# Side-chain replacements in a minibinder against an anti-sigma factor antagonist

The target was an anti-sigma factor antagonist from Cryptosporangium.

Target sequence: MRERQGRAVGARSATRSKPESFGRLRVTVDDREHYALVTVAGEVDVTTGSQLREPLHELVEQRKHRHVVDLREVTFLDSTGLGILVSDHKRLRDRDGSLHVVTVPGIVSRVFRLTGVDRVVPLVDTIEQAEEALGLSPNRP

Starting binder sequence: SEEEEEIAEALEIALDLIDVFEKILDKSKSEEAKKLKEKFKEQRKRLNEKYKNGELTVKEIAKEFDKALALYLEWRPNQ

Backbone model:
Amino acid sequence: MRERQGRAVGARSATRSKPESFGRLRVTVDDREHYALVTVAGEVDVTTGSQLREPLHELVEQRKHRHVVDLREVTFLDSTGLGILVSDHKRLRDRDGSLHVVTVPGIVSRVFRLTGVDRVVPLVDTIEQAEEALGLSPNRP
Amino acid sequence: SEEEEEIAEALEIALDLIDVFEKILDKSKSEEAKKLKEKFKEQRKRLNEKYKNGELTVKEIAKEFDKALALYLEWRPNQ
């Protein structure tokens, strides 16, 4: 059985219902065997950032120290969003873990590149590339 | 309180990214990079003092963080 959750589930996700952030960000966590896949859609800013930060923090508390964060459906990412990912990277590195960020060409990847944050937080084009970077088996597609 | 925890987390996030900018600036020997590093050190000191005094809000942290990002990006494209 594929244990992925596919998309945000309002009743189970770590959603925090703030009026000004309602519906602007969706975060889905798929706990896979060797890493956690965190899929993000919408806008990441100071008002929505807790919806991303809290699941990442909970994964670390659950000793899930390999994160793949898929930002391909993110339409806005400001300094708060960058900082959340840098903090996750630092927390994971301290625990012998890793963060990989999945992007497409566009405004999000440009912000990473212009800031140089991509030198700290690895960007990949696909989830499969993140799995390869984690050393997961190529004999298993 | 919940609000105090939110402020502390926002500050940690902002300072972590500023730390990355400082490390990148350390690779440059230009006077512009040195001046920018000093601005970030002063900003860190000011934010920490305001935090200790109970004077910070999440929105204020975000504004200071956006200022740091804007200054960094003004310098960064000249690399």
């Amino acid at each position: 059985m594929r244990e992925r959750q596919g998309r945000a589930v309002g009743a189970r996700s770590a959603t925090r219902s703030k009026p000004e952030s309602f519906g602007r960000l969706r975060v889905t966590v798929d706990d896979r065997e060797h890493y956690a896949l965190v899929t993000v859609a919408g806008e990441v800013d100071v008002t929505t950032g807790s919806q991303l930060r809290e699941p990442l923090h909970e994964l670390v508390e659950q000793r899930k120290h390999r994160h793949v964060v898929d930002l391909r459906e993110v339409t806005f990412l400001d300094s708060t969003g960058l900082g959340i990912l840098v903090s996750d990277h630092k927390r994971l590195r301290d625990r012998d873990g890793s963060l990989h960020v999945v992007t497409v060409p566009g405004i999000v990847s440009r912000v990473f590149r212009l800031t140089g944050v991509d030198r700290v937080v690895p960007l990949v084009d696909t989830i499969e590339q993140a799995e390869e970077a984690l050393g997961l088996s190529p004999n298993r597609p | 309180s919940e609000e105090e925890e939110e402020i502390a987390e926002a500050l940690e996030i902002a300072l972590d990214l500023i730390d990355v900018f400082e490390k990148i600036l350390d690779k440059s020997k230009s006077e512009e990079a040195k001046k920018l590093k000093e601005k970030f050190k002063e900003q860190r000191k000011r934010l920490n003092e305001k935090y200790k005094n109970g004077e910070l809000t999440v929105k204020e942290i975000a504004k200071e963080f956006d200022k740091a990002l804007a200054l960094y990006l003004e310098w960064r494209p000249n690399q």

None of these binders was made or assayed, so every structure and outcome is a prediction.

## Binder helix 3 and the loop after it

Modeling suggested that, upon Ala62Phe/Tyr72Asn, the binder lost affinity for the target. In the starting design, its Ala62 rested against target Val46, while its Tyr72 lay on target Thr115 and hydrogen-bonded to that residue's backbone. The mutant could not be placed reliably on the target, and neither replacement could be blamed alone. The starting design remained the running best.

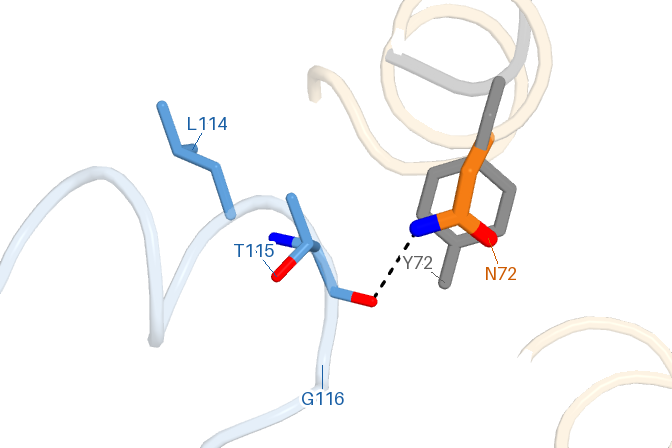
Tyr72Asn, with the old side chain in gray, the new one in orange, and target Leu114, Thr115 and Gly116 in blue. The close-ups each come from a single predicted structure, whose polar contacts are dashed; the text follows the consensus of the predictions, so the two can differ.

For Tyr72Ile, predicted affinity was retained from the running best. Isoleucine gave up the hydrogen bond but still leaned on target Thr115, suggesting that nonpolar contact was enough here. Like any replacement that merely tied, it was not carried forward.

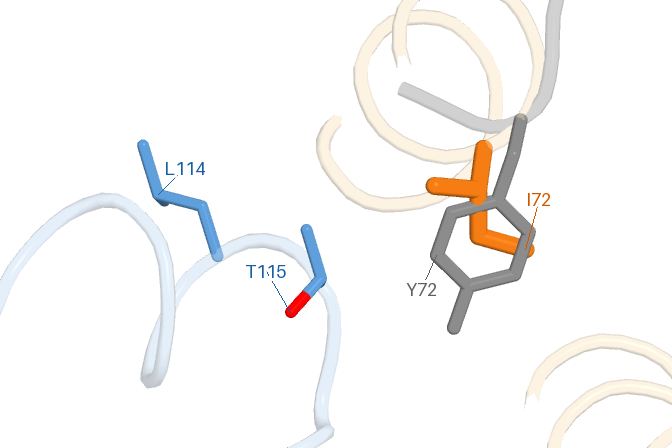
Tyr72Ile beside target Leu114 and Thr115.

With Arg76Gln, the binder's computed affinity fell, and the arginine stayed. From the loop after helix 3, it had hydrogen-bonded to the backbone of target Leu114, although it sat near the like charge of target Arg119. Glutamine removed the binder's charge there, but the mutant had no trustworthy bound structure to explain the loss.

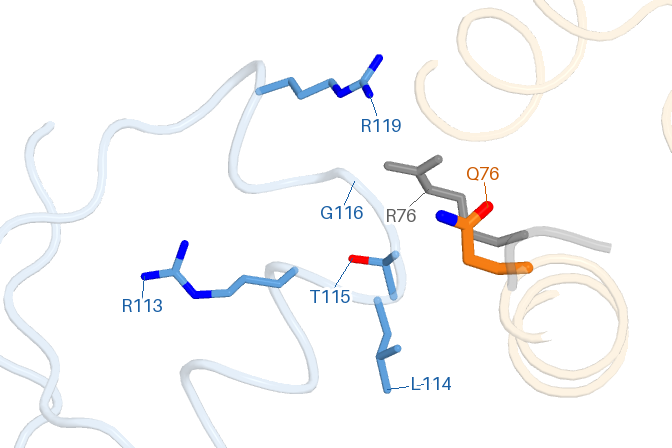
Arg76Gln near target Arg113, Leu114, Thr115 and Arg119.

After Leu69Met, the binder showed a predicted gain in affinity over the running best. Leucine had contacted target Ser79, whereas methionine reached both that residue and target Thr115. Its longer, flexible side chain probably bridged the two patches well enough to outweigh a lost contact between binder Leu17 and target Val86. This mutant became the running best.

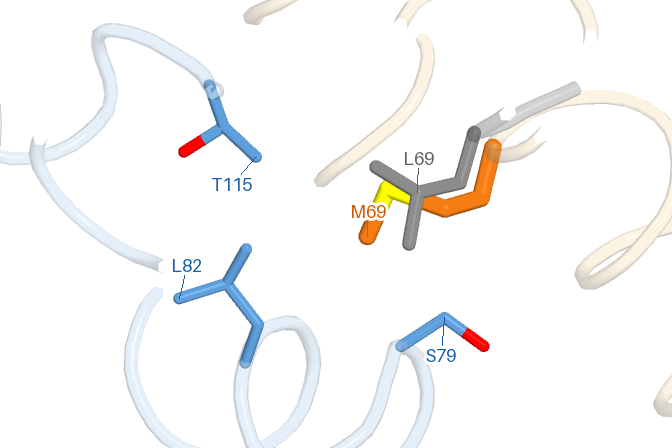
Leu69Met among target Ser79, Leu82 and Thr115.

## The middle of binder helix 1

The Asp16Asn mutant showed poorer modelled binding and was dropped. Aspartate had made a hydrogen bond to target Ser87 and a salt bridge to target Lys90. Asparagine, nearly the same shape but neutral, hydrogen-bonded to both, so the missing charge was the likely cause.

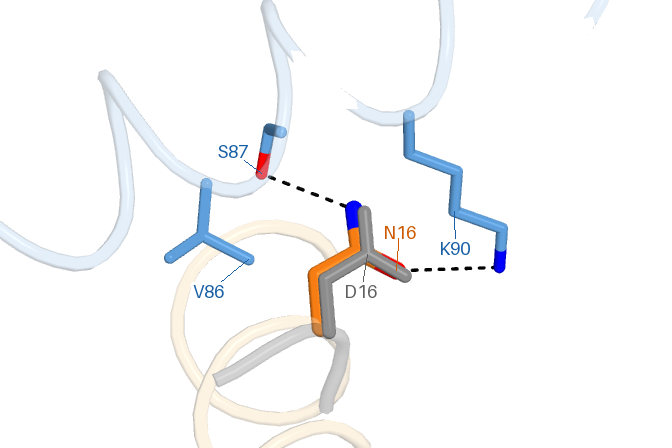
Asp16Asn facing target Val86, Ser87 and Lys90.

Ile13Asp made predicted binding much stronger. Isoleucine had lain against target Arg53, Gly83 and Ile84. Aspartate kept the latter two contacts, formed a salt bridge with the arginine and added a hydrogen bond to target Ser87, apparently satisfying polar groups that a hydrocarbon could only cover. Elsewhere, binder Glu9, Phe21 and Ala62 picked up contacts with target His57, Thr115 and Val46, respectively. Asp13 joined Met69 in the running best.

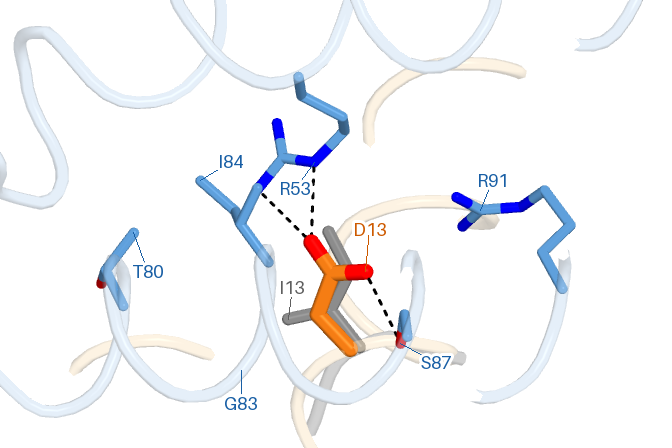
Ile13Asp with target Arg53, Gly83, Ile84 and Ser87.

## Around target Arg53, Ser79, Leu114 and Thr115

Modeling indicated that the binder kept about the same affinity upon Ala10Asn/Arg76Ile. Binder Asn10 hydrogen-bonded to target Arg53, which alanine had only grazed. Binder Ile76 lost the backbone hydrogen bond to target Leu114 and hardly reached it, but also removed the like-charge pairing with target Arg119. Gains and losses may have cancelled, and neither replacement was kept.

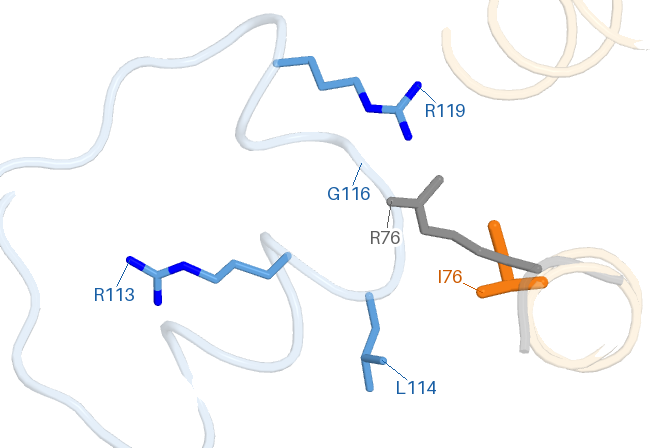
Arg76Ile near target Arg113, Leu114, Gly116 and Arg119.

For Tyr72Ile, now in the binder carrying Asp13 and Met69, computed affinity matched the running best. Contact with target Thr115 again survived without the backbone hydrogen bond, reinforcing the inference that the hydroxyl was dispensable. Tyrosine stayed.

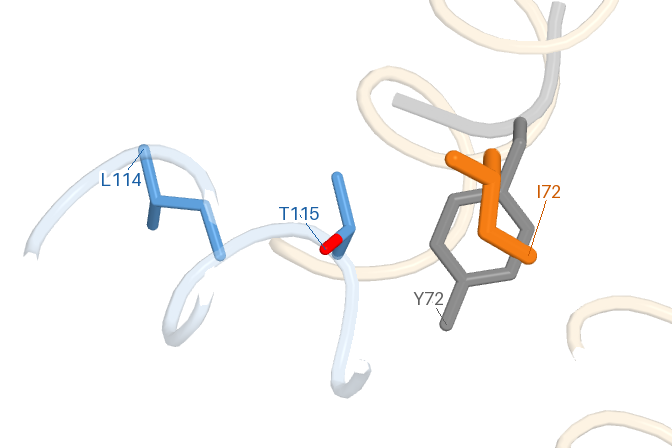
Tyr72Ile against target Leu114 and Thr115.

With Phe65Gly/Leu73Ile, predicted affinity rose, and the pair entered the running best. Phenylalanine had covered target Ser79, Thr80 and Gly83, whereas glycine only skimmed the serine. Binder Ile73 met target Leu114 and Thr115, as leucine had. Nearby, binder Asp66 gained a hydrogen bond to the backbone of target Ser79, and binder Met69 and Arg76 settled against target Asp78 and Leu114, respectively. Removing the ring may have let helix 3 sit closer, but neither replacement was tried alone.

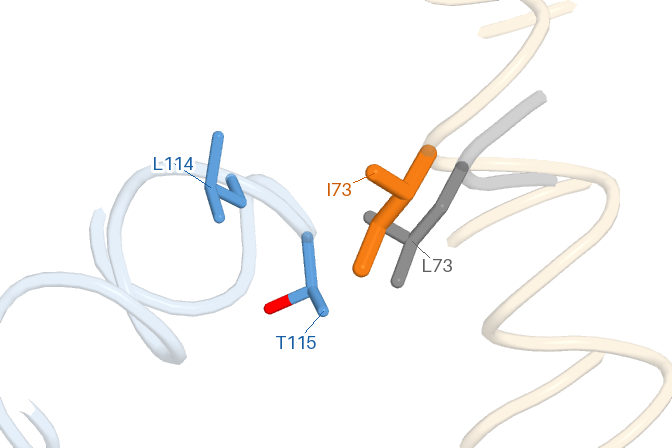
Leu73Ile beside target Leu114 and Thr115.

After Gly65Asn, modelled affinity was on a par with the running best, which kept its glycine. Asparagine likewise made only glancing contact with target Ser79, so the position did not seem to need glycine specifically.

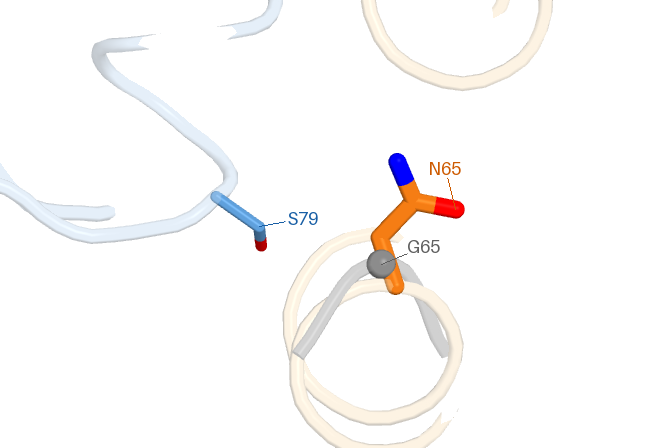
Gly65Asn next to target Ser79.

## Along binder helix 1 and across to target Asp78

The Glu12Gln/Asp13Ser mutant showed essentially unchanged predicted binding and was set aside. Binder Gln12 gave up a salt bridge to target Arg91 and only brushed target Ser87. Binder Ser13 lost the bridge to target Arg53 and the contact with target Ile84, but still touched target Gly83 and hydrogen-bonded to target Ser87. A new packing contact between binder Asp16 and target Lys90 may have compensated, and neither lost bridge appeared indispensable.

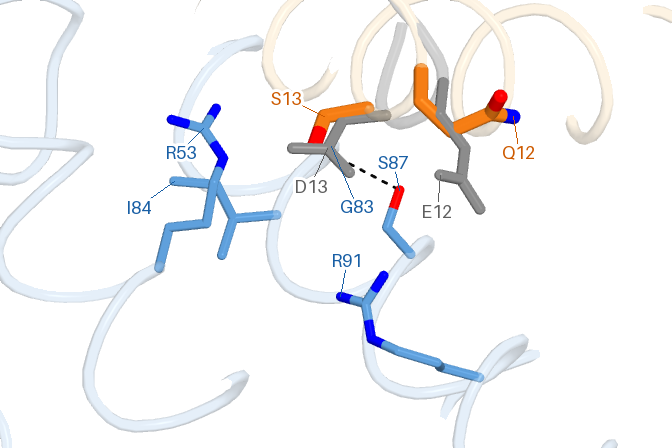
Glu12Gln/Asp13Ser with target Arg53, Gly83, Ile84, Ser87 and Arg91.

Glu9Leu made no real difference to computed binding and was not adopted. Both side chains lay against target Arg53 and His57, suggesting that in this background the position supplied surface contact more than charge.

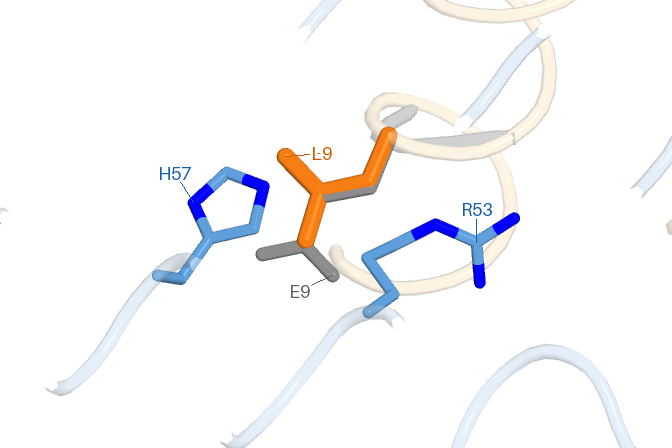
Glu9Leu against target Arg53 and His57.

Modeling suggested that the binder retained its affinity upon Leu17Met. Methionine met the same target residues, Ser79 and Leu82, while binder Val20 lost touch with target Val86. The extra reach found no new partner here, and leucine stayed.

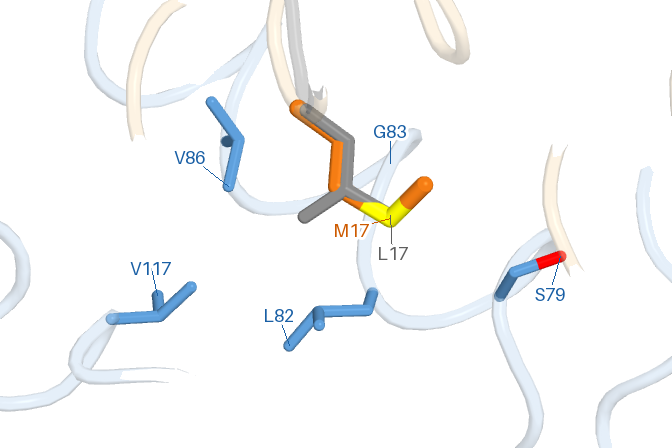
Leu17Met among target Ser79, Leu82, Gly83, Val86 and Val117.

For Val20Ala/Asp66Asn, predicted affinity held level with the running best. Valine had rested on target Val86 and Val120, while alanine found no consistent partner. Binder Asn66 preserved the hydrogen bonds to target Ser79 and turned a like-charge encounter with target Asp78 into a hydrogen bond and close contact. A better polar match may have offset the lost hydrophobic packing, or both effects may have been small. Neither replacement was carried forward.

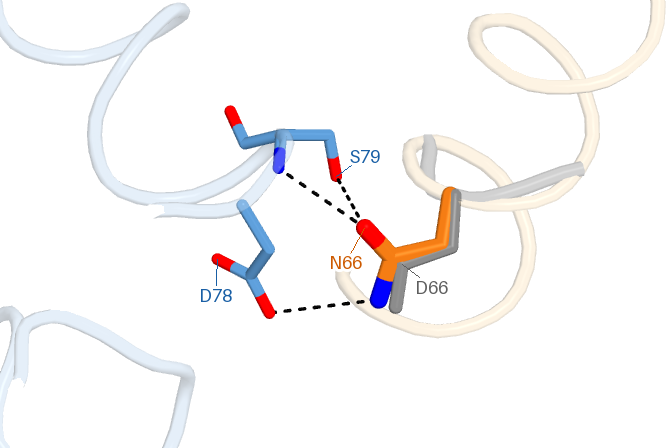
Asp66Asn beside target Asp78 and Ser79.

With Asp13Arg/Ala62Trp, computed affinity fell sharply, and the mutant was discarded. Binder Arg13 still contacted target Gly83 and Ile84, but put a positive charge against target Arg53 and lost the hydrogen bond to target Ser87. Binder Glu9 also came away from target Arg53 and His57. Binder Trp62 stayed on target Val46 and added a hydrogen bond to target Asp78. Charge reversal was therefore the likelier cause, although a cost from the bulky tryptophan could not be excluded.

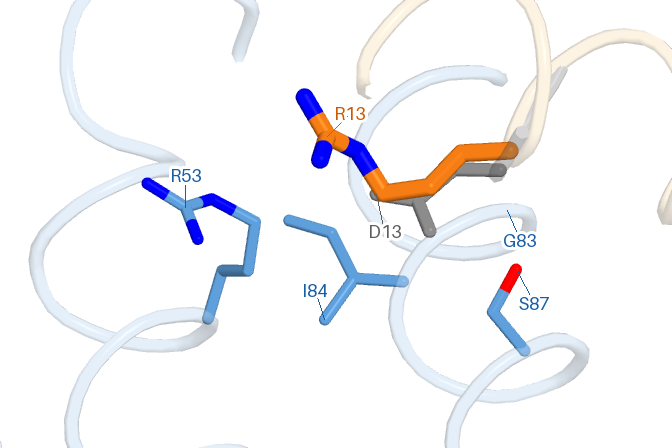
Asp13Arg facing target Arg53, Gly83, Ile84 and Ser87.

After Asp13Glu, the binder showed predicted parity with the running best, so aspartate stayed. Glutamate preserved the salt bridge to target Arg53 and the contacts with target Gly83 and Ile84. The hydrogen bond to target Ser87 disappeared, as did the bridge from binder Glu12 to target Arg91. Taken with the serine mutant, this suggested that either of the position's polar partners could suffice.

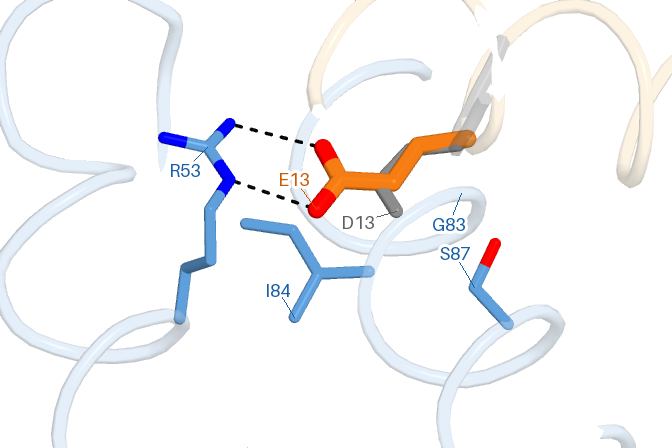
Asp13Glu with target Arg53, Gly83, Ile84 and Ser87.

## The whole interface

The best design overall carried Ile13Asp/Phe65Gly/Leu69Met/Leu73Ile and was predicted to bind far better than the starting one, with a confidently modelled interface.

Final binder sequence: SEEEEEIAEALEDALDLIDVFEKILDKSKSEEAKKLKEKFKEQRKRLNEKYKNGELTVKEIAKEGDKAMALYIEWRPNQ

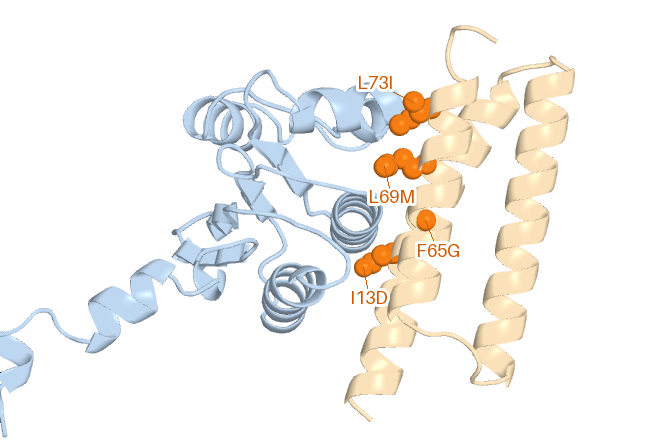
The final complex, with the target in pale blue, the binder in pale orange, and side chains that differ from the start as orange spheres.

On binder helix 1, the predictions favored polar side chains matched to the target's basic face. Position 13 did best when it engaged target Arg53 or Ser87: aspartate reached both, while glutamate, or serine in a double mutant, did about as well. Binder position 16 preferred an acid to an amide opposite target Lys90. Binder positions 9 and 17 tolerated replacements that kept their contacts.

On binder helix 3, the predictions favored methionine at 69, spanning target Ser79 and Thr115, and a small or polar residue at 65 together with isoleucine at 73, against target Leu114 and Thr115. Tyrosine and isoleucine both served at binder position 72, and aspartate and asparagine at 66 both hydrogen-bonded to target Ser79.

The predictions argued against neutralizing binder Asp16 and against isoleucine or, probably, a positive charge at binder position 13. They also disfavored glutamine in place of binder Arg76, although isoleucine there was tolerated alongside Ala10Asn. Large aromatics at binder position 62 appeared only in double mutants that fared worse, which left them suspect but unproven.